Student: The target is a bacterial phosphohistidine phosphatase: MRTLIVLRHAKAAQVPGLADRDRPLTERGERDAGRVGDEIRALGYEPDLVLCSPSLRTRRTAELAFPDRSVSFERDIYEAYADDLLALVRLQDPEAETLVLCGHNPGVHELALGLAGGDYGFRPGAFAVIQTGSAWVDLWPGEGRLVTHWDPKQA

The starting nanobody, numbered sequentially, is: QVQLQESGGGLVQPGGSLRLSCAASGRTLRRSTKSWFRQAPGKEREFVAVAASSGDSAFYADSVQGRFTVSRDDAKNTVYLQMNSLKPEDTAVYYCAIYDYYNDDDVNTYWGQGTQVTVSS

Modelled complex:
């Protein structure tokens, strides 16, 4: 059984004149990113790999949530569509059992809905835990099961 | 204020087709995910299809893959569900849902009131 945790970056600041990929987390975003990590661990998950967009807000979210985990910075996650995200997940090491994908809306929200359905929004810091009996290379829309969804505003 | 109205439901025989529409009124929802859900009597609401906010990408629940097609017309603020090869198991109230990503902070979620689809021989 394989677990994909689809994670949207925590709350980021709007800073006039700053390039989008350089937007930092807010103070709330930093606290929420730590809470994301705490919640994932409390659910019993430890990622084998974190696939993360290279933007500052996604990178910082991953660093605060998973300070001692391998992070792969994947340019293709930045502003990716859900199909591109699925293709990336399907390429991952067949021995990896738990993956985190940290990225951006709408792509990450649409991926989570496409894999496992569910009835939830995807606010900053939200994640969905999706399980499949398929190998990563065989993962297909509709084949996931939503285990849970969480976001910092609900907690 | 955004309001959603589904239409196109009805009674159809097994193997038949229906086309559902969901029109949004109010402001234009440019950065949005448009989706369909359904709820059969005594069951939880389940995902049917999502029309991605970009391109022509769409995702489907396994139970409807190959039979249903979701599409969107953003100029008309409308999402469609073409349902072919209908089965009695498709009998449900069908709801559209729109997830609006108008900023980076929140996702506004809008639901329609639903339209009944009945597949009966």
């Amino acid at each position: 059984m394989r677990t994909l945790i689809v994670l949207r970056h925590a709350k980021a600041a709007q800073v006039p004149g700053l390039a989008d990929r350089d937007r930092p987390l807010t103070e709330r975003g930093e606290r929420d990113a730590g809470r994301v990590g705490d919640e994932i661990r409390a659910l019993g998950y430890e990622p084998d790999l974190v696939l993360c967009s290279p933007s500052l807000r996604t990178r910082r979210t991953a660093e605060l949530a998973f300070p001692d985990r391998s992070v792969s910075f994947e340019r293709d996650i930045y502003e990716a569509y859900a199909d591109d995200l699925l293709a990336l997940v399907r390429l991952q090491d067949p021995e990896a059992e738990t993956l985190v994908l940290c990225g951006h809306n709408p792509g990450v929200h649409e991926l989570a809905l496409g894999l496992a359905g569910g009835d939830y929004g995807f606010r900053p810091g939200a994640f969905a835990v999706i399980q499949t009996g398929s190998a990563w290379v065989d993962l297909w829309p509709g084949e996931g099961r939503l285990v849970t969804h969480w976001d910092p505003k609900q907690a | 204020q955004v309001q959603l109205q589904e239409s196109g439901g009805g009674l159809v025989q097994p193997g038949g087709s229906l086309r559902l529409s969901c029109a949004a009124s109010g402001r234009t929802l440019r950065r949005s995910t448009k989706s369909w859900f359904r709820q059969a009597p005594g069951k939880e609401r389940e995902f049917v299809a999502v029309a991605a906010s970009s391109g022509d990408s769409a995702f489907y629940a396994d139970s409807v893959q190959g039979r249903f097609t979701v599409s969107r017309d953003d100029a008309k603020n409308t999402v469609y569900l073409q349902m072919n090869s209908l089965k009695p198991e498709d009998t449900a109230v069908y709801y559209c849902a729109i997830y609006d990503y108008y900023n980076d902070d929140d996702v506004n979620t809008y639901w329609g009131q639903g339209t009944q689809v009945t597949v009966s021989s």

Tutor: Every structure and every effect on binding here is computed rather than measured.

Student: The first design makes R31F in CDR1 and N108D in CDR3. R31 grazes the target's N105, and N108 has no lasting contact. Improvement or regression?

Tutor: A predicted improvement, so both changes carry forward. Neither new residue holds on to the target, so the contacts don't explain the gain.

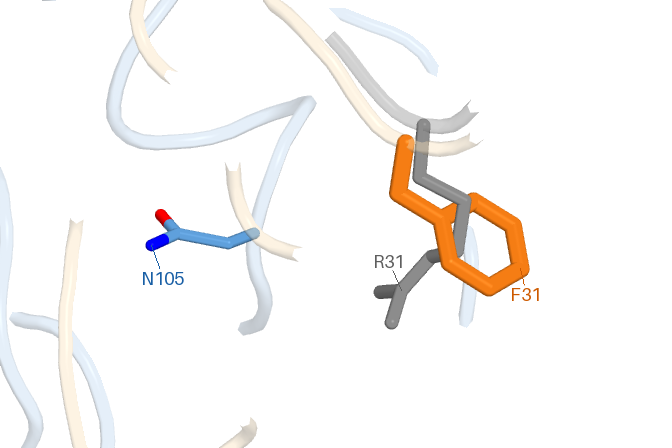
R31F near target N105, with the old side chain gray, the new one orange and the target blue. Dashes in these pictures mark polar contacts in a single prediction; some don't hold up in repeat predictions, and the text doesn't count them.

Student: Do V50I and A52L in CDR2 help or hurt? V50 makes no stable contact, and A52 only brushes target E110.

Tutor: They are predicted to help, and both are kept. I50 reaches target L113, while L52 lies against A82, D83 and E110. The larger side chains probably fill empty space.

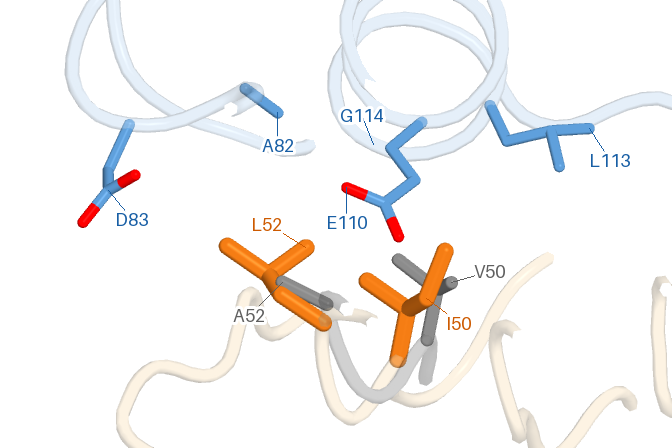
V50I and A52L beside target A82, D83, E110 and L113.

Student: I50 rests on target L113. What happens if we go back with I50V?

Tutor: Predicted binding improves, making this the best design so far. V50 now touches target E110 and L113, and binder T33 switches its hydrogen bond from E110 to H109. Valine seems to fit better alongside L52, and the previous gain evidently comes from A52L.

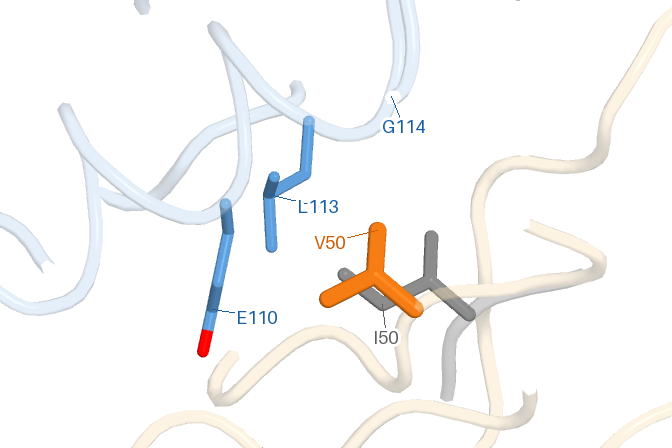
I50V beside target E110 and L113.

Student: What is your verdict on T33I in CDR1 with Y101L in CDR3? Both old residues hydrogen-bond to target H109, and Y101 also touches N105 and bonds to F122's backbone.

Tutor: Unfavourable; predicted binding falls, so we drop both. I33 meets target P106, H109 and E110, and L101 only P106. Neither side chain can hydrogen-bond, which may matter, but their effects can't be separated.

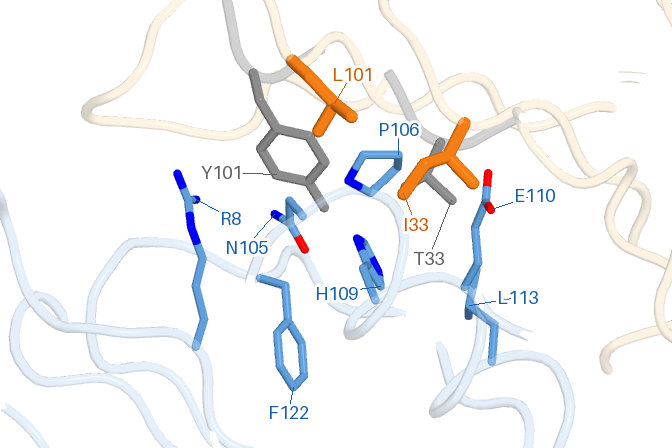
T33I and Y101L among target P106, H109, E110 and F122.

Student: Binder Y99 lies against target H109, Y120 and G121 and hydrogen-bonds to D119. Is Y99H a step forward or back?

Tutor: A step back in the model. Histidine keeps only H109, probably because its smaller ring can't span the patch.

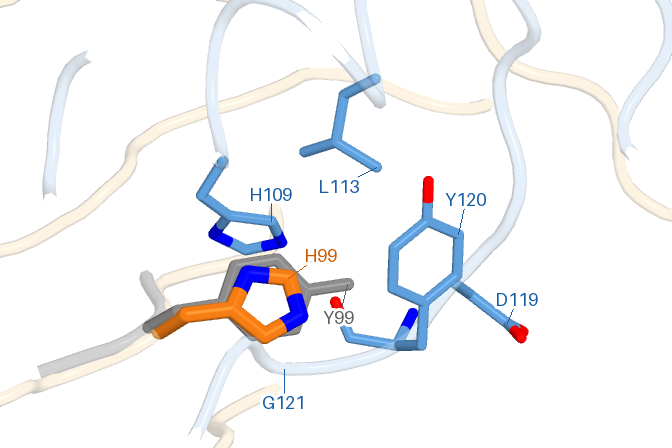
Y99H near target H109, D119, Y120 and G121.

Student: How do you rate S54L with D105W? S54 touches target Y81 and hydrogen-bonds to D83, while D105 forms a salt bridge with K11.

Tutor: They hurt predicted binding badly. L54 still meets target Y81 and W105 meets K11, but the polar bonds are gone. Placing hydrophobic groups beside charges is a plausible cost at either site.

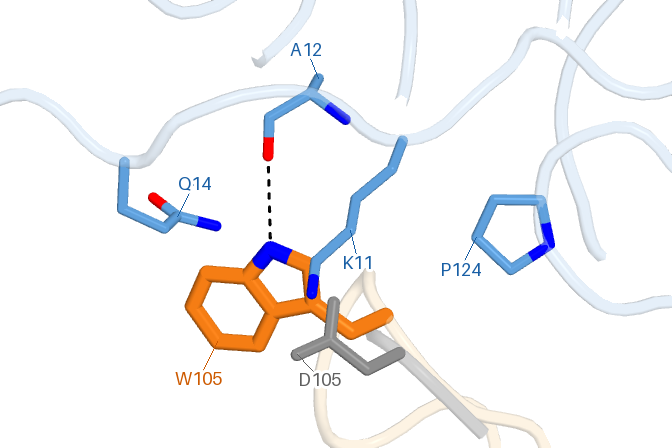
D105W near target K11, A12 and Q14.

Student: What happens with Y99S and D104Y? Y99 covers target H109 and D119 to G121, and D104 forms salt bridges with R8 and R23.

Tutor: Modelled binding gets much weaker. S99 hardly reaches target H109, and Y104 has just a backbone hydrogen bond to R8. Losing the ring at 99 likely contributes, though Y104 may too.

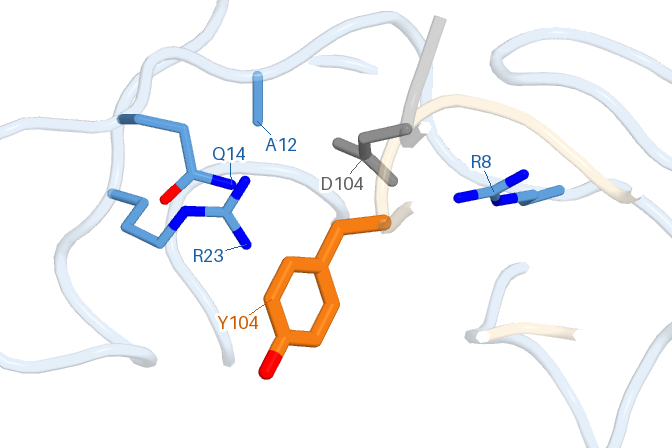
D104Y near target R8 and R23.

Student: And your verdict on D104N alone, at those same target arginines?

Tutor: Neutral; predicted binding is flat, and D104 stays. Asparagine only skims target R8, Q14, R23 and P124, so the salt bridges seem dispensable. Their attraction may barely repay the cost of shedding water.

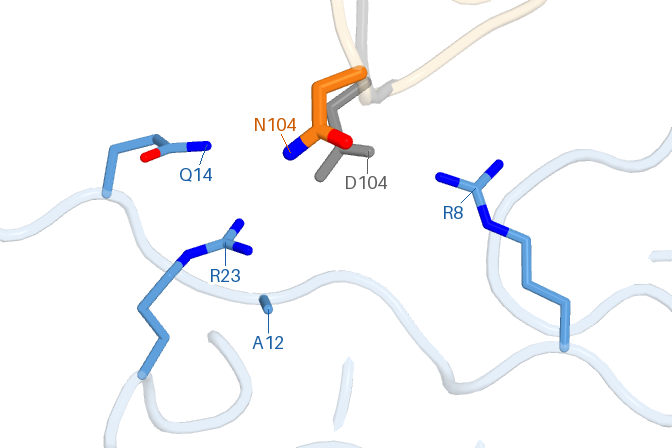
D104N near target R8, Q14 and R23.

Student: Is Y99N better or worse than the tyrosine on target H109 and D119 to G121?

Tutor: Worse, by prediction. Like histidine, asparagine retains only H109, again suggesting that reach matters.

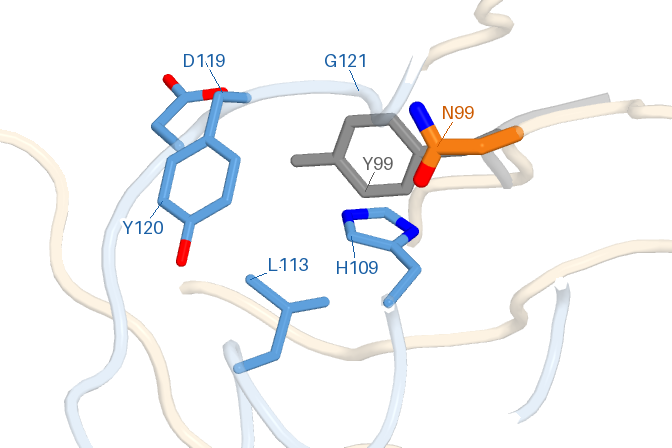
Y99N near target H109, D119, Y120 and G121.

Student: Do Y101N and D104I help or hurt? Y101 contacts target N105, H109 and F122, and D104 pairs with R8 and R23.

Tutor: The predicted effect is neutral, so neither is adopted. N101 hydrogen-bonds to target N105, and I104 leans on Q14. These contacts may compensate, so the ring at 101 doesn't look essential.

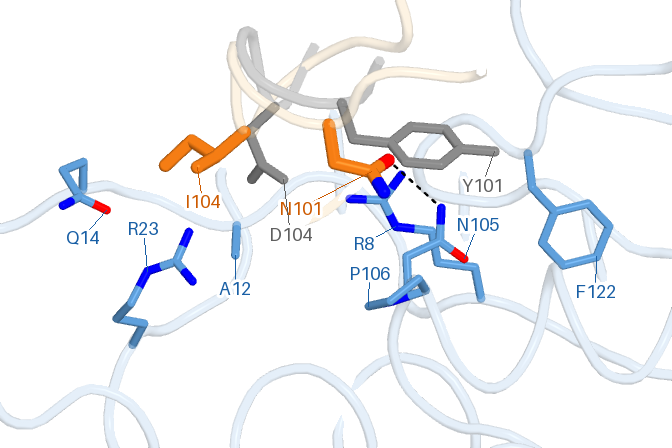
Y101N and D104I among target Q14, R23, N105 and F122.

Student: S54 bonds to target D83, and D105 to K11. What if we go with S54R and D105S?

Tutor: Computed binding is roughly unchanged, and we keep the originals. R54 forms salt bridges with target D83 and D84, while S105 hydrogen-bonds to K11. Both sites retain polar partners, perhaps explaining why this pair is tolerated and S54L with D105W is not.

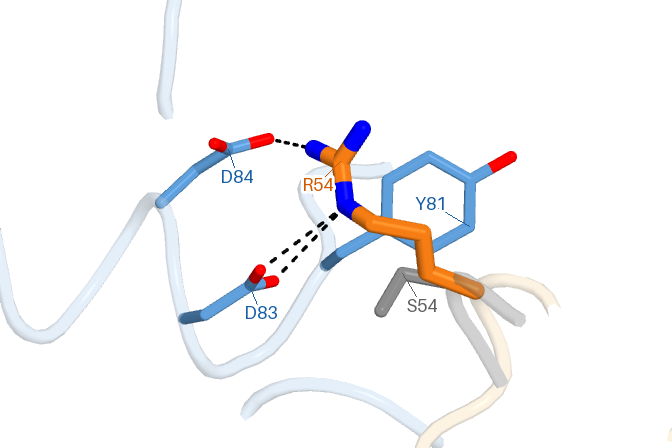
S54R beside target Y81, D83 and D84.

Student: How would you judge L52I with Y101F? L52 rests on target D83, and Y101 hydrogen-bonds to H109 and F122.

Tutor: Neutral in the model, so neither is kept. I52 touches target A82 and D83, and F101 touches N105, P106 and H109. The tyrosine's hydrogen bonds vanish, as does the one from binder S54 to D83, so packing can apparently make up for them.

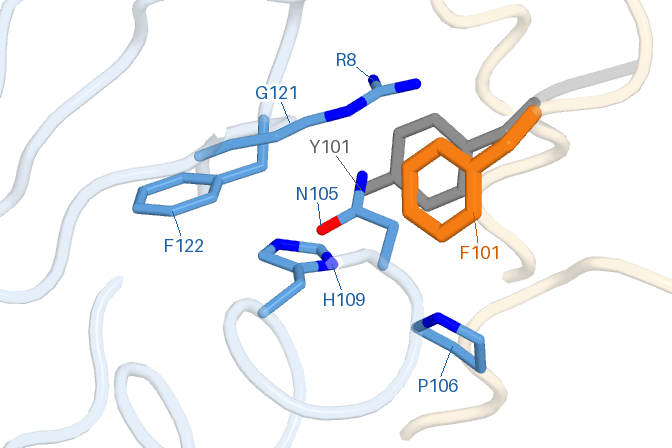
Y101F near target N105, P106, H109 and F122.

Student: Does L52V improve on the leucine against target D83?

Tutor: It is predicted to perform on par, so leucine stays. Valine touches target A82 instead, suggesting that several branched hydrophobic side chains suit this spot.

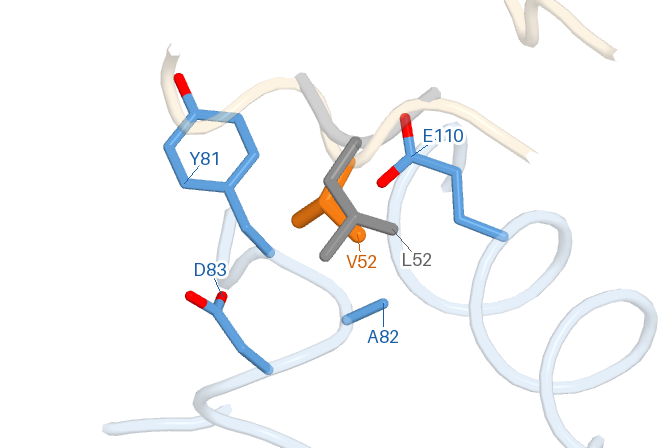
L52V near target A82 and D83.

Student: Rate T33I with Y101S. Both old residues bond to target H109, and Y101 also reaches N105 and F122.

Tutor: They hurt greatly in the prediction. I33 again meets target P106, H109 and E110, while S101 only hydrogen-bonds to N105. With I33 present, serine fares worse than leucine, perhaps because it fills less space. T33I is suspect in both designs, but is never tested alone.

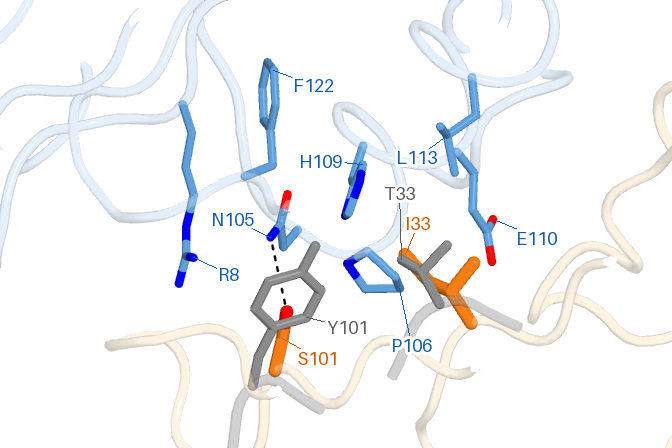
T33I and Y101S among target N105, P106, H109 and E110.

Student: What happens with L52I and S54F? Both old residues contact target D83, and S54 also touches Y81.

Tutor: Predicted binding weakens sharply. I52 shifts to target E110, F54 touches only Y81, and binder T33 loses H109. Since L52I is tolerated alongside Y101F, the likelier cause is a bulky nonpolar ring beside the target's acidic patch.

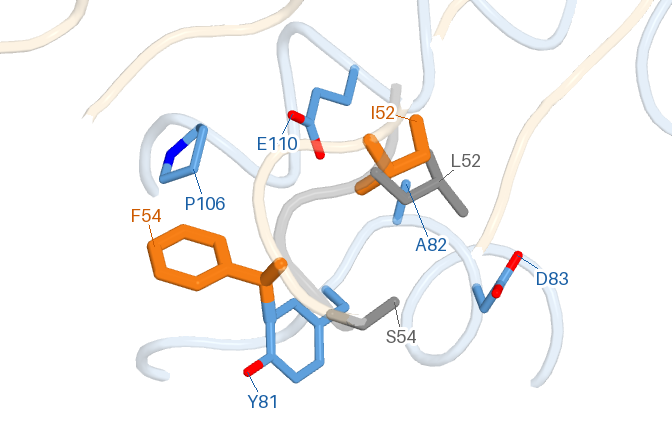
L52I and S54F near target Y81, D83 and E110.

Student: Your verdict on S54D with Y101F? S54 bonds to target D83, and Y101 to H109 and F122.

Tutor: Very unfavourable; modelled binding drops steeply. F101 makes the same contacts as in its neutral pairing, while D54 puts a negative charge close to target D83. Repulsion is the likely reason.

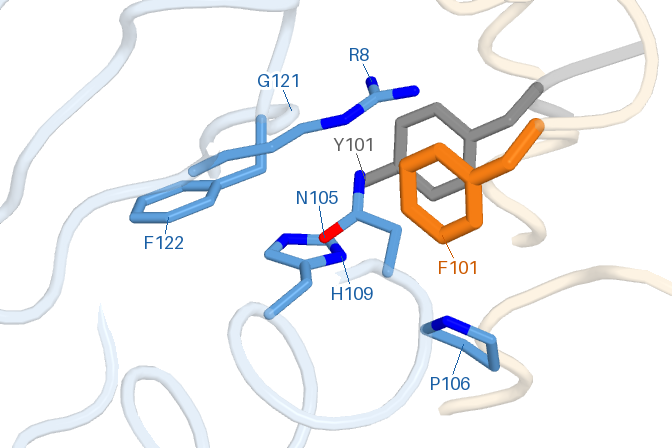
Y101F beside target N105, P106 and H109.

Student: Binder D106 forms salt bridges with target R123 and K153. Is D106S a gain or a loss?

Tutor: Neither, by prediction, and D106 stays. Serine has no persistent contact, so those bridges probably add little.

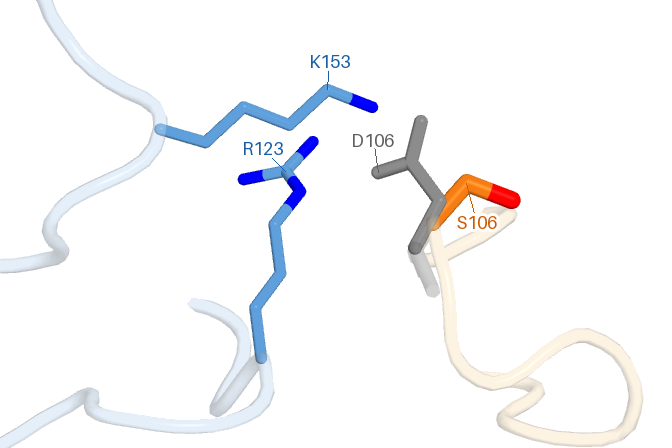
D106S near target R123 and K153.

Student: Do S54K and Y99F help or hurt? S54 hydrogen-bonds to target D83, and Y99 to D119.

Tutor: They are predicted to hurt. K54 touches target Y81 but, unlike arginine, forms no salt bridge. F99 covers the same patch as tyrosine without bonding to D119. Either loss could be responsible.

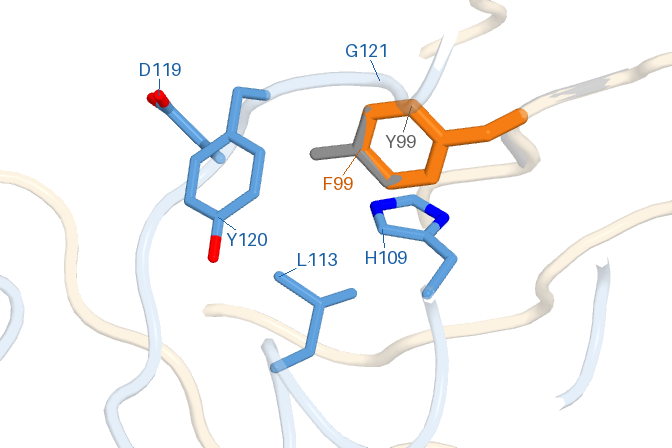
Y99F near target H109, D119, Y120 and G121.

Student: Which design is best overall?

Tutor: The third, which carries R31F, A52L and N108D and is predicted to bind far better than the start, with a confidently modelled interface: QVQLQESGGGLVQPGGSLRLSCAASGRTLRFSTKSWFRQAPGKEREFVAVALSSGDSAFYADSVQGRFTVSRDDAKNTVYLQMNSLKPEDTAVYYCAIYDYYNDDDVDTYWGQGTQVTVSS

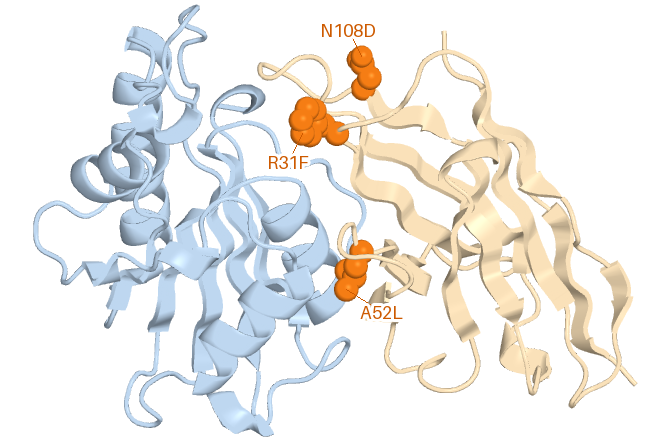
The final complex, with the target pale blue, the binder pale orange and the changed side chains as orange spheres.

Student: So what does this target want from a binder?

Tutor: The predictions favor close coverage of the target's helix around H109 to G114 and the loop after it. Tyrosine at binder position 99 has the clearest support, reaching from H109 to D119. Valine suits 50, and a branched hydrophobic residue suits 52. Threonine at 33 is the safer choice, with Y101 beside it on H109, although phenylalanine or asparagine at 101 is tolerated in some pairings. Position 54 appears to want a polar partner for target D83, such as serine or arginine.

Binder F37, R45, F47, S53, F59 and W111 also line the modelled interface but are untested, and F31 and D108 help as a pair for unclear reasons. The salt bridges from 104 and 106 look optional, while 105 is safest kept polar for target K11. The predictions argue against shrinking 99, enlarging 50 to isoleucine beside L52 and, from paired changes only, isoleucine at 33 or an acidic or bulky hydrophobic residue at 54.